The target is a polymerase nucleotidyl transferase domain-containing protein from Alphaproteobacteria.

Target sequence: MEGPLREKGITSLALFGSVVRGDARPDSDIDVLVDVDPKARFSLVDLVSVQNLLEERIGRKVDVVTRQGIEPTIRDRVFNEAESVF

Starting binder sequence: MDEELRERIAEFEEVEEKWIERYKRQFRKYFRYYEEDDDDEDKERLKRWVLRMFTEMLREALIELGFPPEIYRFLIRRGRRRFFRAMRRLR

Every structure and every effect on binding here is a computational prediction, not a measurement.

How do p.Lys29His and p.Glu56Tyr together affect the bound state? They are predicted to destabilise it greatly. The binder's Lys29 forms salt bridges with the target's Asp29, Asp31 and Asp63, while Glu56 only grazes the target's Leu44. The candidate cannot be placed reliably. Losing a positive charge beside those aspartates is a plausible cause, though the substitutions are not tested separately.

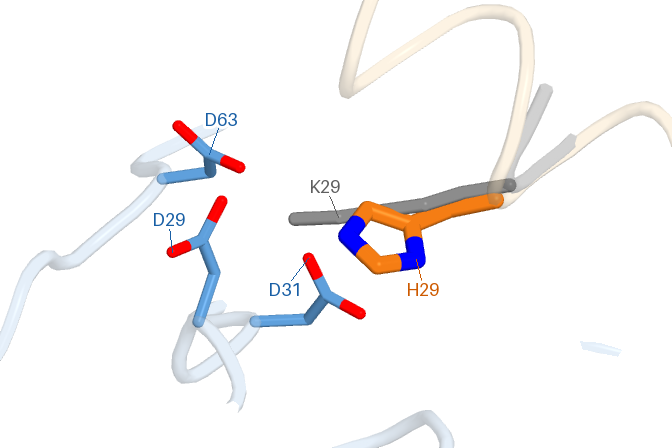
The site of p.Lys29His, with the old side chain gray, the new one orange and the target's Asp29, Asp31 and Asp63 blue. Here and below, any dashes link polar atoms that lie close in one sampled model; some don't hold up in repeat predictions, and the text doesn't count them.

Does p.Arg22Ile leave binding better or worse than the baseline, our best design so far? Worse, by prediction. Arg22, in the binder's first helix, hydrogen-bonds to the target's Gln51 and pairs with its Glu55. Isoleucine can do neither, which may explain why no dependable bound structure emerges.

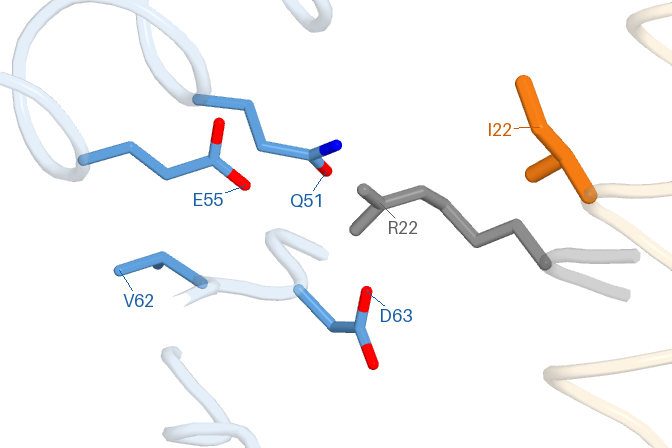
p.Arg22Ile beside the target's Gln51, Glu55, Val62 and Asp63.

What do p.Arg25Tyr and p.Lys29Phe do to binding? They weaken predicted binding sharply. Both original residues form salt bridges with the target's Asp29, and Lys29 also reaches Asp31 and Asp63. The candidate's placement is uncertain, but neutral rings seem poor partners for this acidic patch.

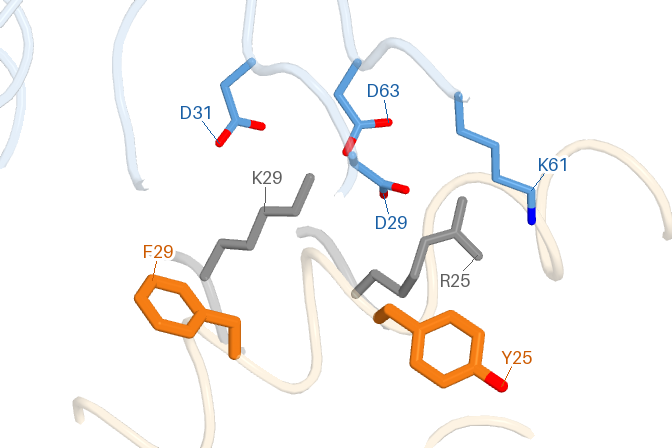
p.Arg25Tyr and p.Lys29Phe laid onto the earlier design's pose, near the target's Asp29, Asp31, Lys61 and Asp63.

Is this a worse binder after p.Gln26Asn? No, it is predicted to bind better, and it becomes the baseline. Gln26 brushes the target's Val65 and Gly69, whereas the shorter asparagine brushes Asp63. Such faint contacts explain little, so the benefit may come from shifts nearby. The binder's Trp19 now meets Leu44, Arg25 pairs with Asp63, and Tyr30 trades Ile70 for Phe16.

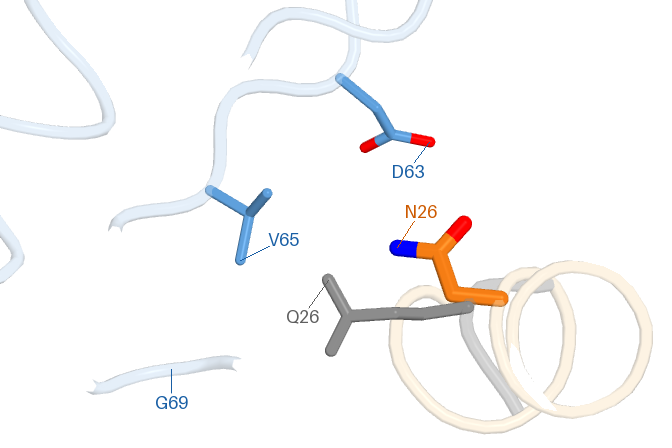
p.Gln26Asn with the target's Asp63, Val65 and Gly69.

What is the impact of p.Met53His on the bound state? The modelled complex is greatly stabilised. Met53, in the second helix, hardly reaches the target's Gln68 and Gly69. Histidine rests against both and hydrogen-bonds to Thr66, suggesting that a polar ring suits this spot. The binder's Val15 also gains contact with Leu44, Val45 and Val48. This candidate is the new baseline.

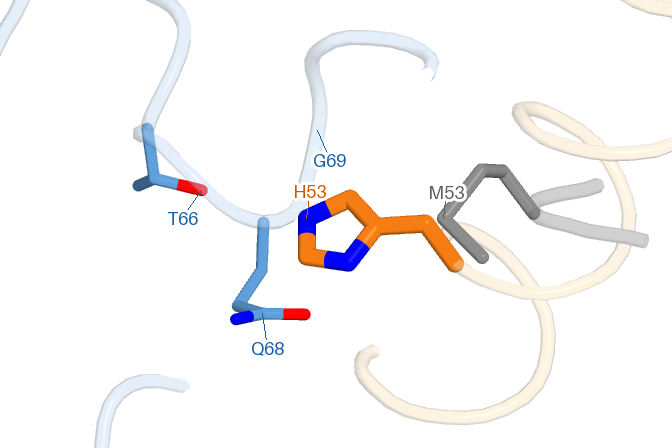
p.Met53His with the target's Thr66, Gln68 and Gly69.

Is binding better or worse with p.Met57Phe? Far worse, according to the prediction. Met57 lies against the target's Leu44 and Leu47 and shares a backbone hydrogen bond with Leu44. Phenylalanine adds contact with Phe42 and Ser43 but loses that bond. The site may need methionine's slim, flexible shape more than extra hydrophobic surface.

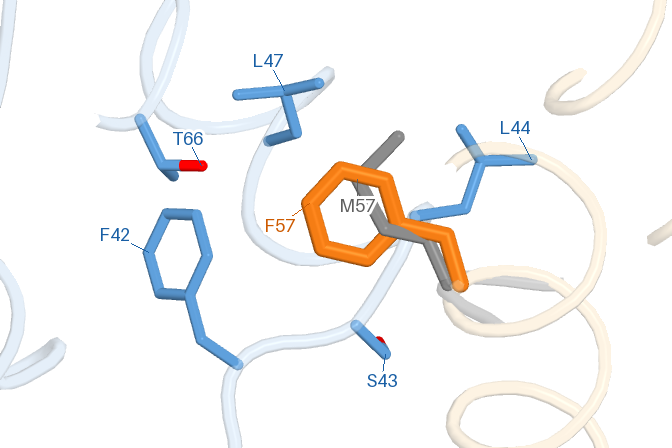
p.Met57Phe among the target's Phe42, Ser43, Leu44, Leu47 and Thr66.

What happens to binding with p.Lys18Tyr? It is expected to weaken severely. The binder's Lys18 rests on the target's Val48, and with tyrosine there is no trustworthy placement. A flexible, charged chain may fit better here, although that contact alone does not explain so large a drop.

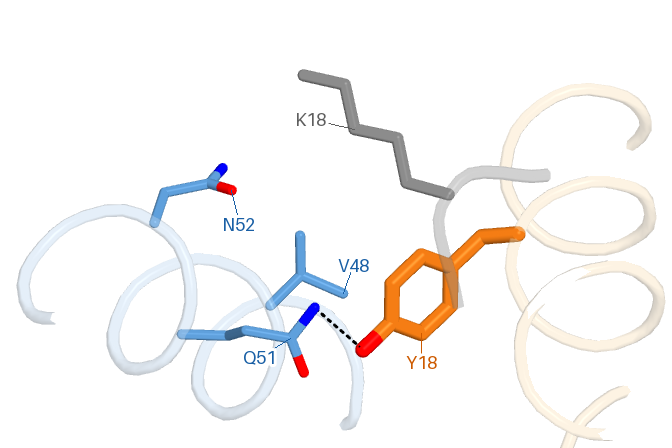
p.Lys18Tyr near the target's Val48, Gln51 and Asn52.

Does p.Arg22Met make a poorer binder than the baseline? Yes, predicted binding is worse. Arg22 now touches the target's Gln51, pairs with Glu55 and hydrogen-bonds to the backbone of Val62. Methionine gives up all of this and leans on Asp63 instead. A long side chain is apparently not enough without arginine's charged tip.

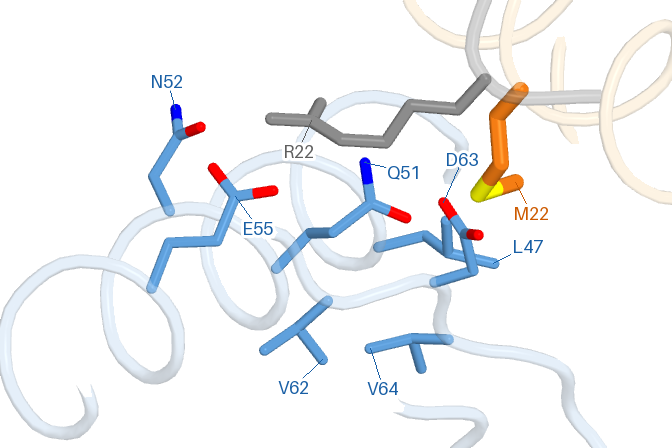
p.Arg22Met with target residues including Gln51, Glu55, Val62 and Asp63.

How does the bound state respond to p.Leu58Phe? It is strongly destabilised in the prediction. The binder's Leu58 only skims the target's Leu44, and phenylalanine makes fuller contact. However, Trp19 loses the target's Leu47, and Arg22 loses its links to Glu55 and Val62. The larger ring may push the binder out of register.

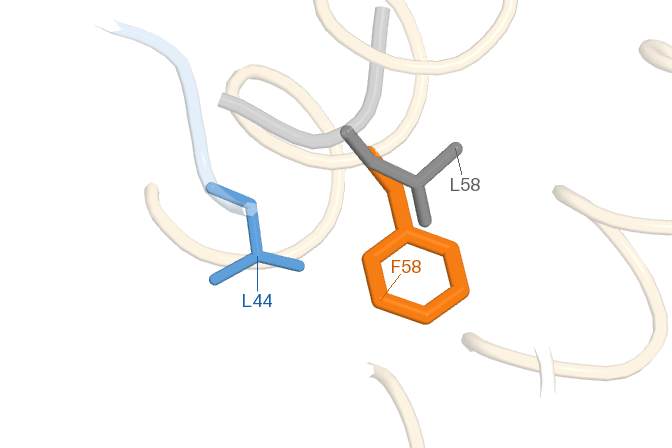
p.Leu58Phe beside the target's Leu44.

Do p.Lys18Leu and p.Lys29Tyr leave binding better or worse? Much worse, as modelled. Leu18 fails to keep lysine's contact with the target's Val48. Tyr29 reaches the target's Phe16 and Gly17 but gives up a salt bridge to Asp31 and a hydrogen bond to the Asp29 backbone. Either substitution could be responsible.

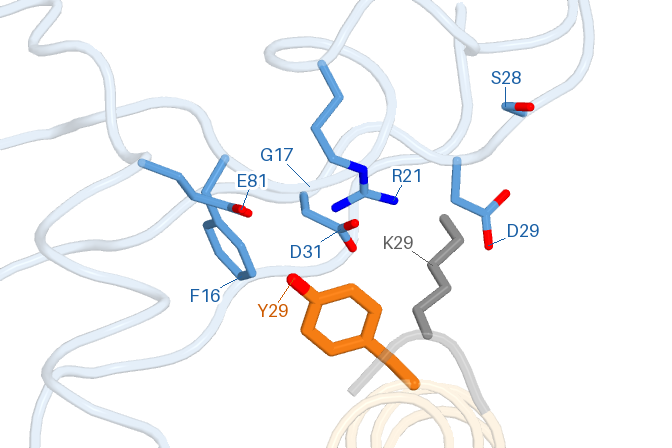
p.Lys29Tyr with target residues including Phe16, Gly17, Asp29 and Asp31.

What does p.Arg22Ile do to binding on the current baseline? It weakens predicted binding a great deal. Isoleucine touches the target's Gln51 and Asp63, but the Glu55 salt bridge and the Val62 backbone bond disappear. As with methionine, hydrophobic contact seems unable to replace them.

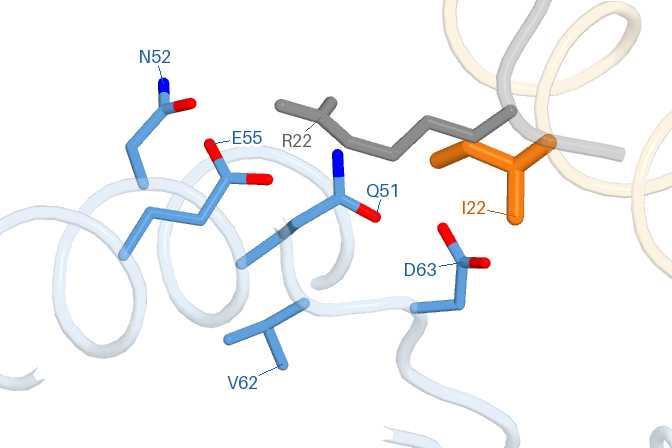
p.Arg22Ile with the target's Gln51, Asn52, Glu55, Val62 and Asp63.

Is the binder worse after p.Tyr34Asn? Yes, it is predicted to bind far worse. Tyr34, in the loop after the first helix, hydrogen-bonds to the target's Glu71 and covers Ile74. Asparagine is probably too short and polar to do both jobs, and the candidate has no reliable bound structure.

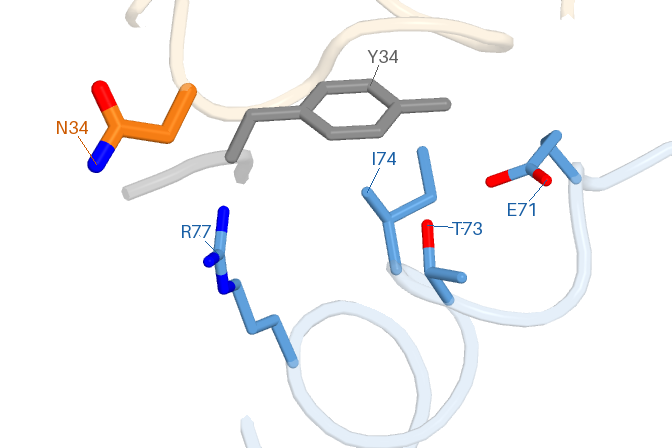
p.Tyr34Asn near the target's Glu71, Thr73, Ile74 and Arg77.

How would you describe the effect of p.Trp49His and p.Glu64Lys on the bound state? It is predicted to be stabilised, and both substitutions join the baseline. His49 keeps tryptophan's hydrogen bonds to the target's backbone at Gln68 and Ile70, and its contacts with Glu71 and Pro72. Glu64 hydrogen-bonds to Ser43 but sits near the like-charged Asp46. Lys64 instead forms a salt bridge with Asp46 and bonds to the Arg41 backbone. The charge reversal is an appealing explanation, but neither substitution is tested alone.

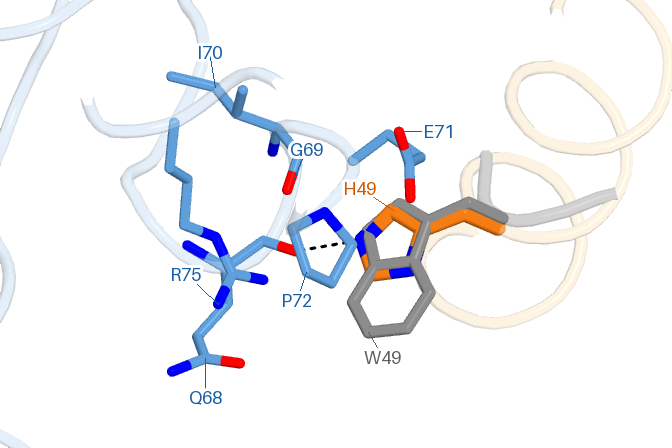
p.Trp49His with the target's Gln68, Gly69, Ile70, Glu71, Pro72 and Arg75.

Is binding better or worse after p.Ala61Val? The prediction is much worse. The binder's Ala61 sits lightly against the target's Ser43, Leu44 and Val45. Valine presses on all three, while the neighbouring Met57 loses contact with Ser43. There may be room here only for a very small side chain.

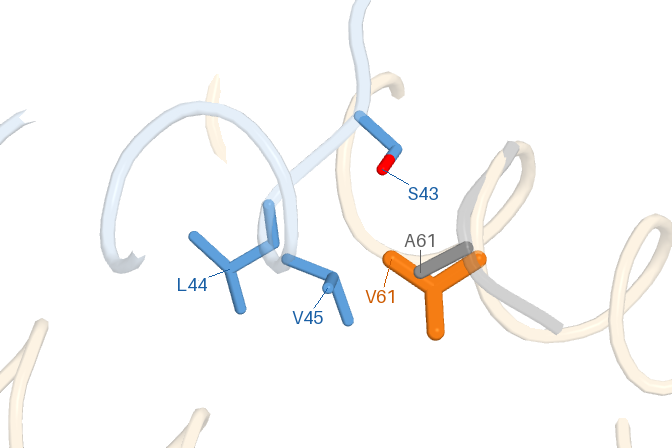
p.Ala61Val against the target's Ser43, Leu44 and Val45.

What does p.Tyr33Met do to binding? Computed binding weakens greatly. The binder's Tyr33 spreads across the target's Ile74, Arg77, Val78 and Glu81, and hydrogen-bonds to Glu81. Methionine keeps only the Val78 contact and a backbone hydrogen bond with Arg77. This surface appears to want a broad ring with a polar tip.

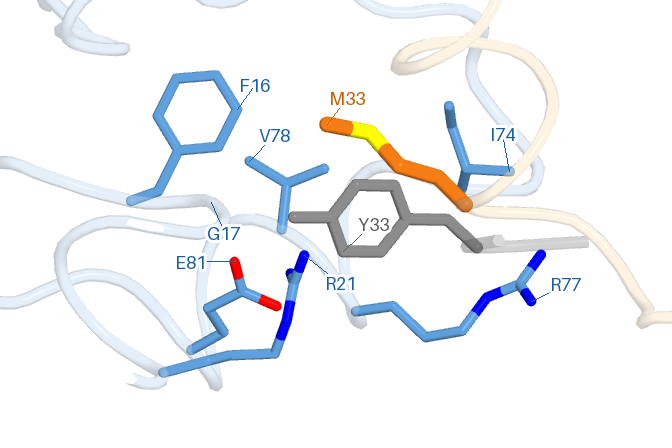
p.Tyr33Met with target residues including Ile74, Arg77, Val78 and Glu81.

Do p.Tyr30Leu and p.Met57Leu make this a worse binder? Yes, far worse by prediction. Tyr30 lies against the target's Phe16 and Ile74, which leucine only grazes. Leu57 keeps the backbone bond with Leu44 but trades Leu47 for Phe42. Both sites lose something, so neither substitution can be singled out.

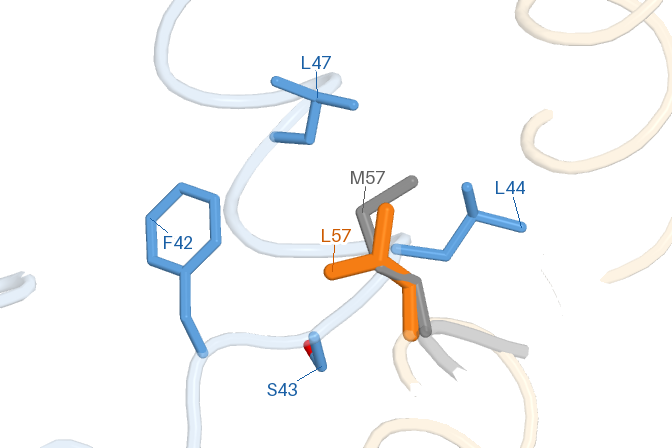
p.Met57Leu with the target's Phe42, Ser43, Leu44 and Leu47.

What impact do p.Val15Thr and p.Leu62Val have on the bound state? It is predicted to be essentially unaltered, and the baseline stays. Threonine, shaped much like valine, keeps the contacts with the target's Leu44, Val45 and Val48. The binder's position 62 makes no lasting contact with either side chain.

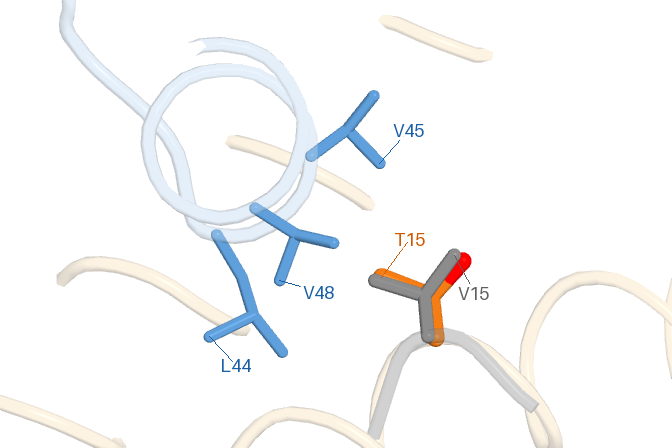
p.Val15Thr with the target's Leu44, Val45 and Val48.

Do p.Trp19Ala and p.Arg25Ala leave binding better or worse? Worse, in the prediction. Trp19 covers the target's Leu44 and Leu47, whereas alanine reaches only Leu44. Ala25 loses the salt bridge with Asp29, though it also removes a positive charge near the target's Lys61. Either truncation could account for the decline.

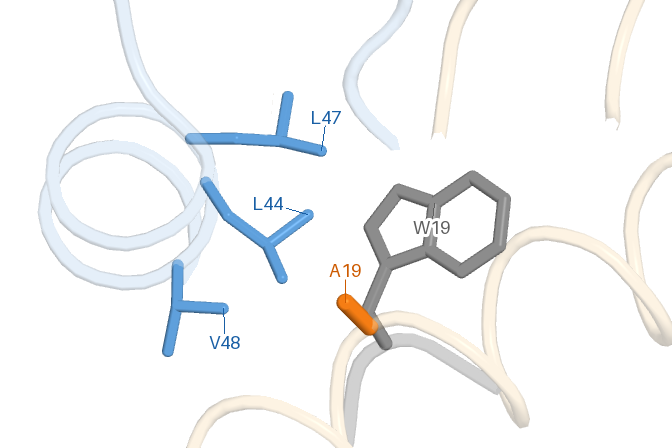
p.Trp19Ala with the target's Leu44, Leu47 and Val48.

What does p.Phe54Pro do to binding? It is predicted to weaken it drastically. Phe54 sits against the target's Leu44 from within the binder's second helix. Proline removes the ring and tends to break helices, either of which could explain why the candidate finds no convincing position.

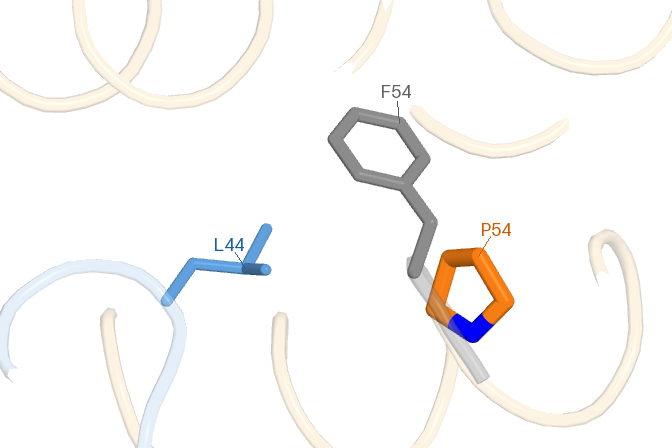
p.Phe54Pro beside the target's Leu44.

The best design overall carries p.Gln26Asn, p.Trp49His, p.Met53His and p.Glu64Lys. It is predicted to bind far better than the starting design, with a confidently modelled interface.

Final binder sequence: MDEELRERIAEFEEVEEKWIERYKRNFRKYFRYYEEDDDDEDKERLKRHVLRHFTEMLREALIKLGFPPEIYRFLIRRGRRRFFRAMRRLR

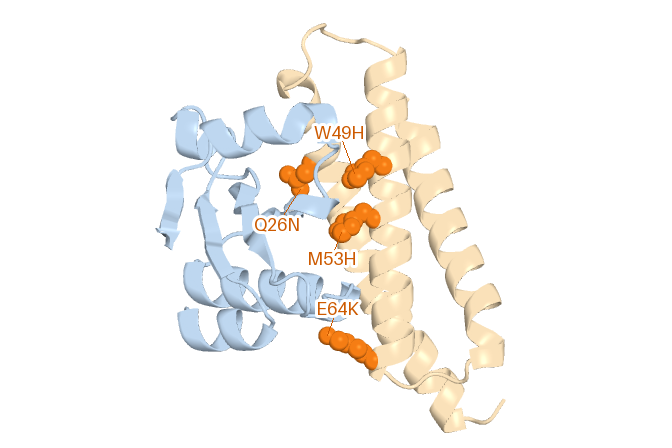
The final complex, with the target pale blue, the binder pale orange and the side chains that differ from the start as orange spheres.

The predictions favor a close hydrophobic fit around the target's Leu44, Val45, Leu47 and Val48. The binder supplies it with Val15 (threonine appears tolerated), Lys18's flexible chain, Trp19, Phe54 and Met57, while Ala61 stays small. They also favor positive charges facing the target's acids: Arg22 at Glu55, Arg25 and Lys29 at Asp29 and Asp31, and probably Lys64 at Asp46. Asn26 adds a short polar side chain that hydrogen-bonds to Asp29 in the final model.

Around the target's Ile74, the preference is for aromatic rings at binder positions 30, 33 and 34, with the last two tyrosines also hydrogen-bonding to Glu81 and Glu71. Along the stretch from Thr66 to Pro72, it is for hydrogen-bonding rings, as at His49 and especially His53. The predictions argue against swapping the first helix's interface charges for neutral side chains, replacing those tyrosines with smaller residues, putting proline at 54, and adding bulk at 57, 58 or 61, where extra contact comes with weaker modelled binding.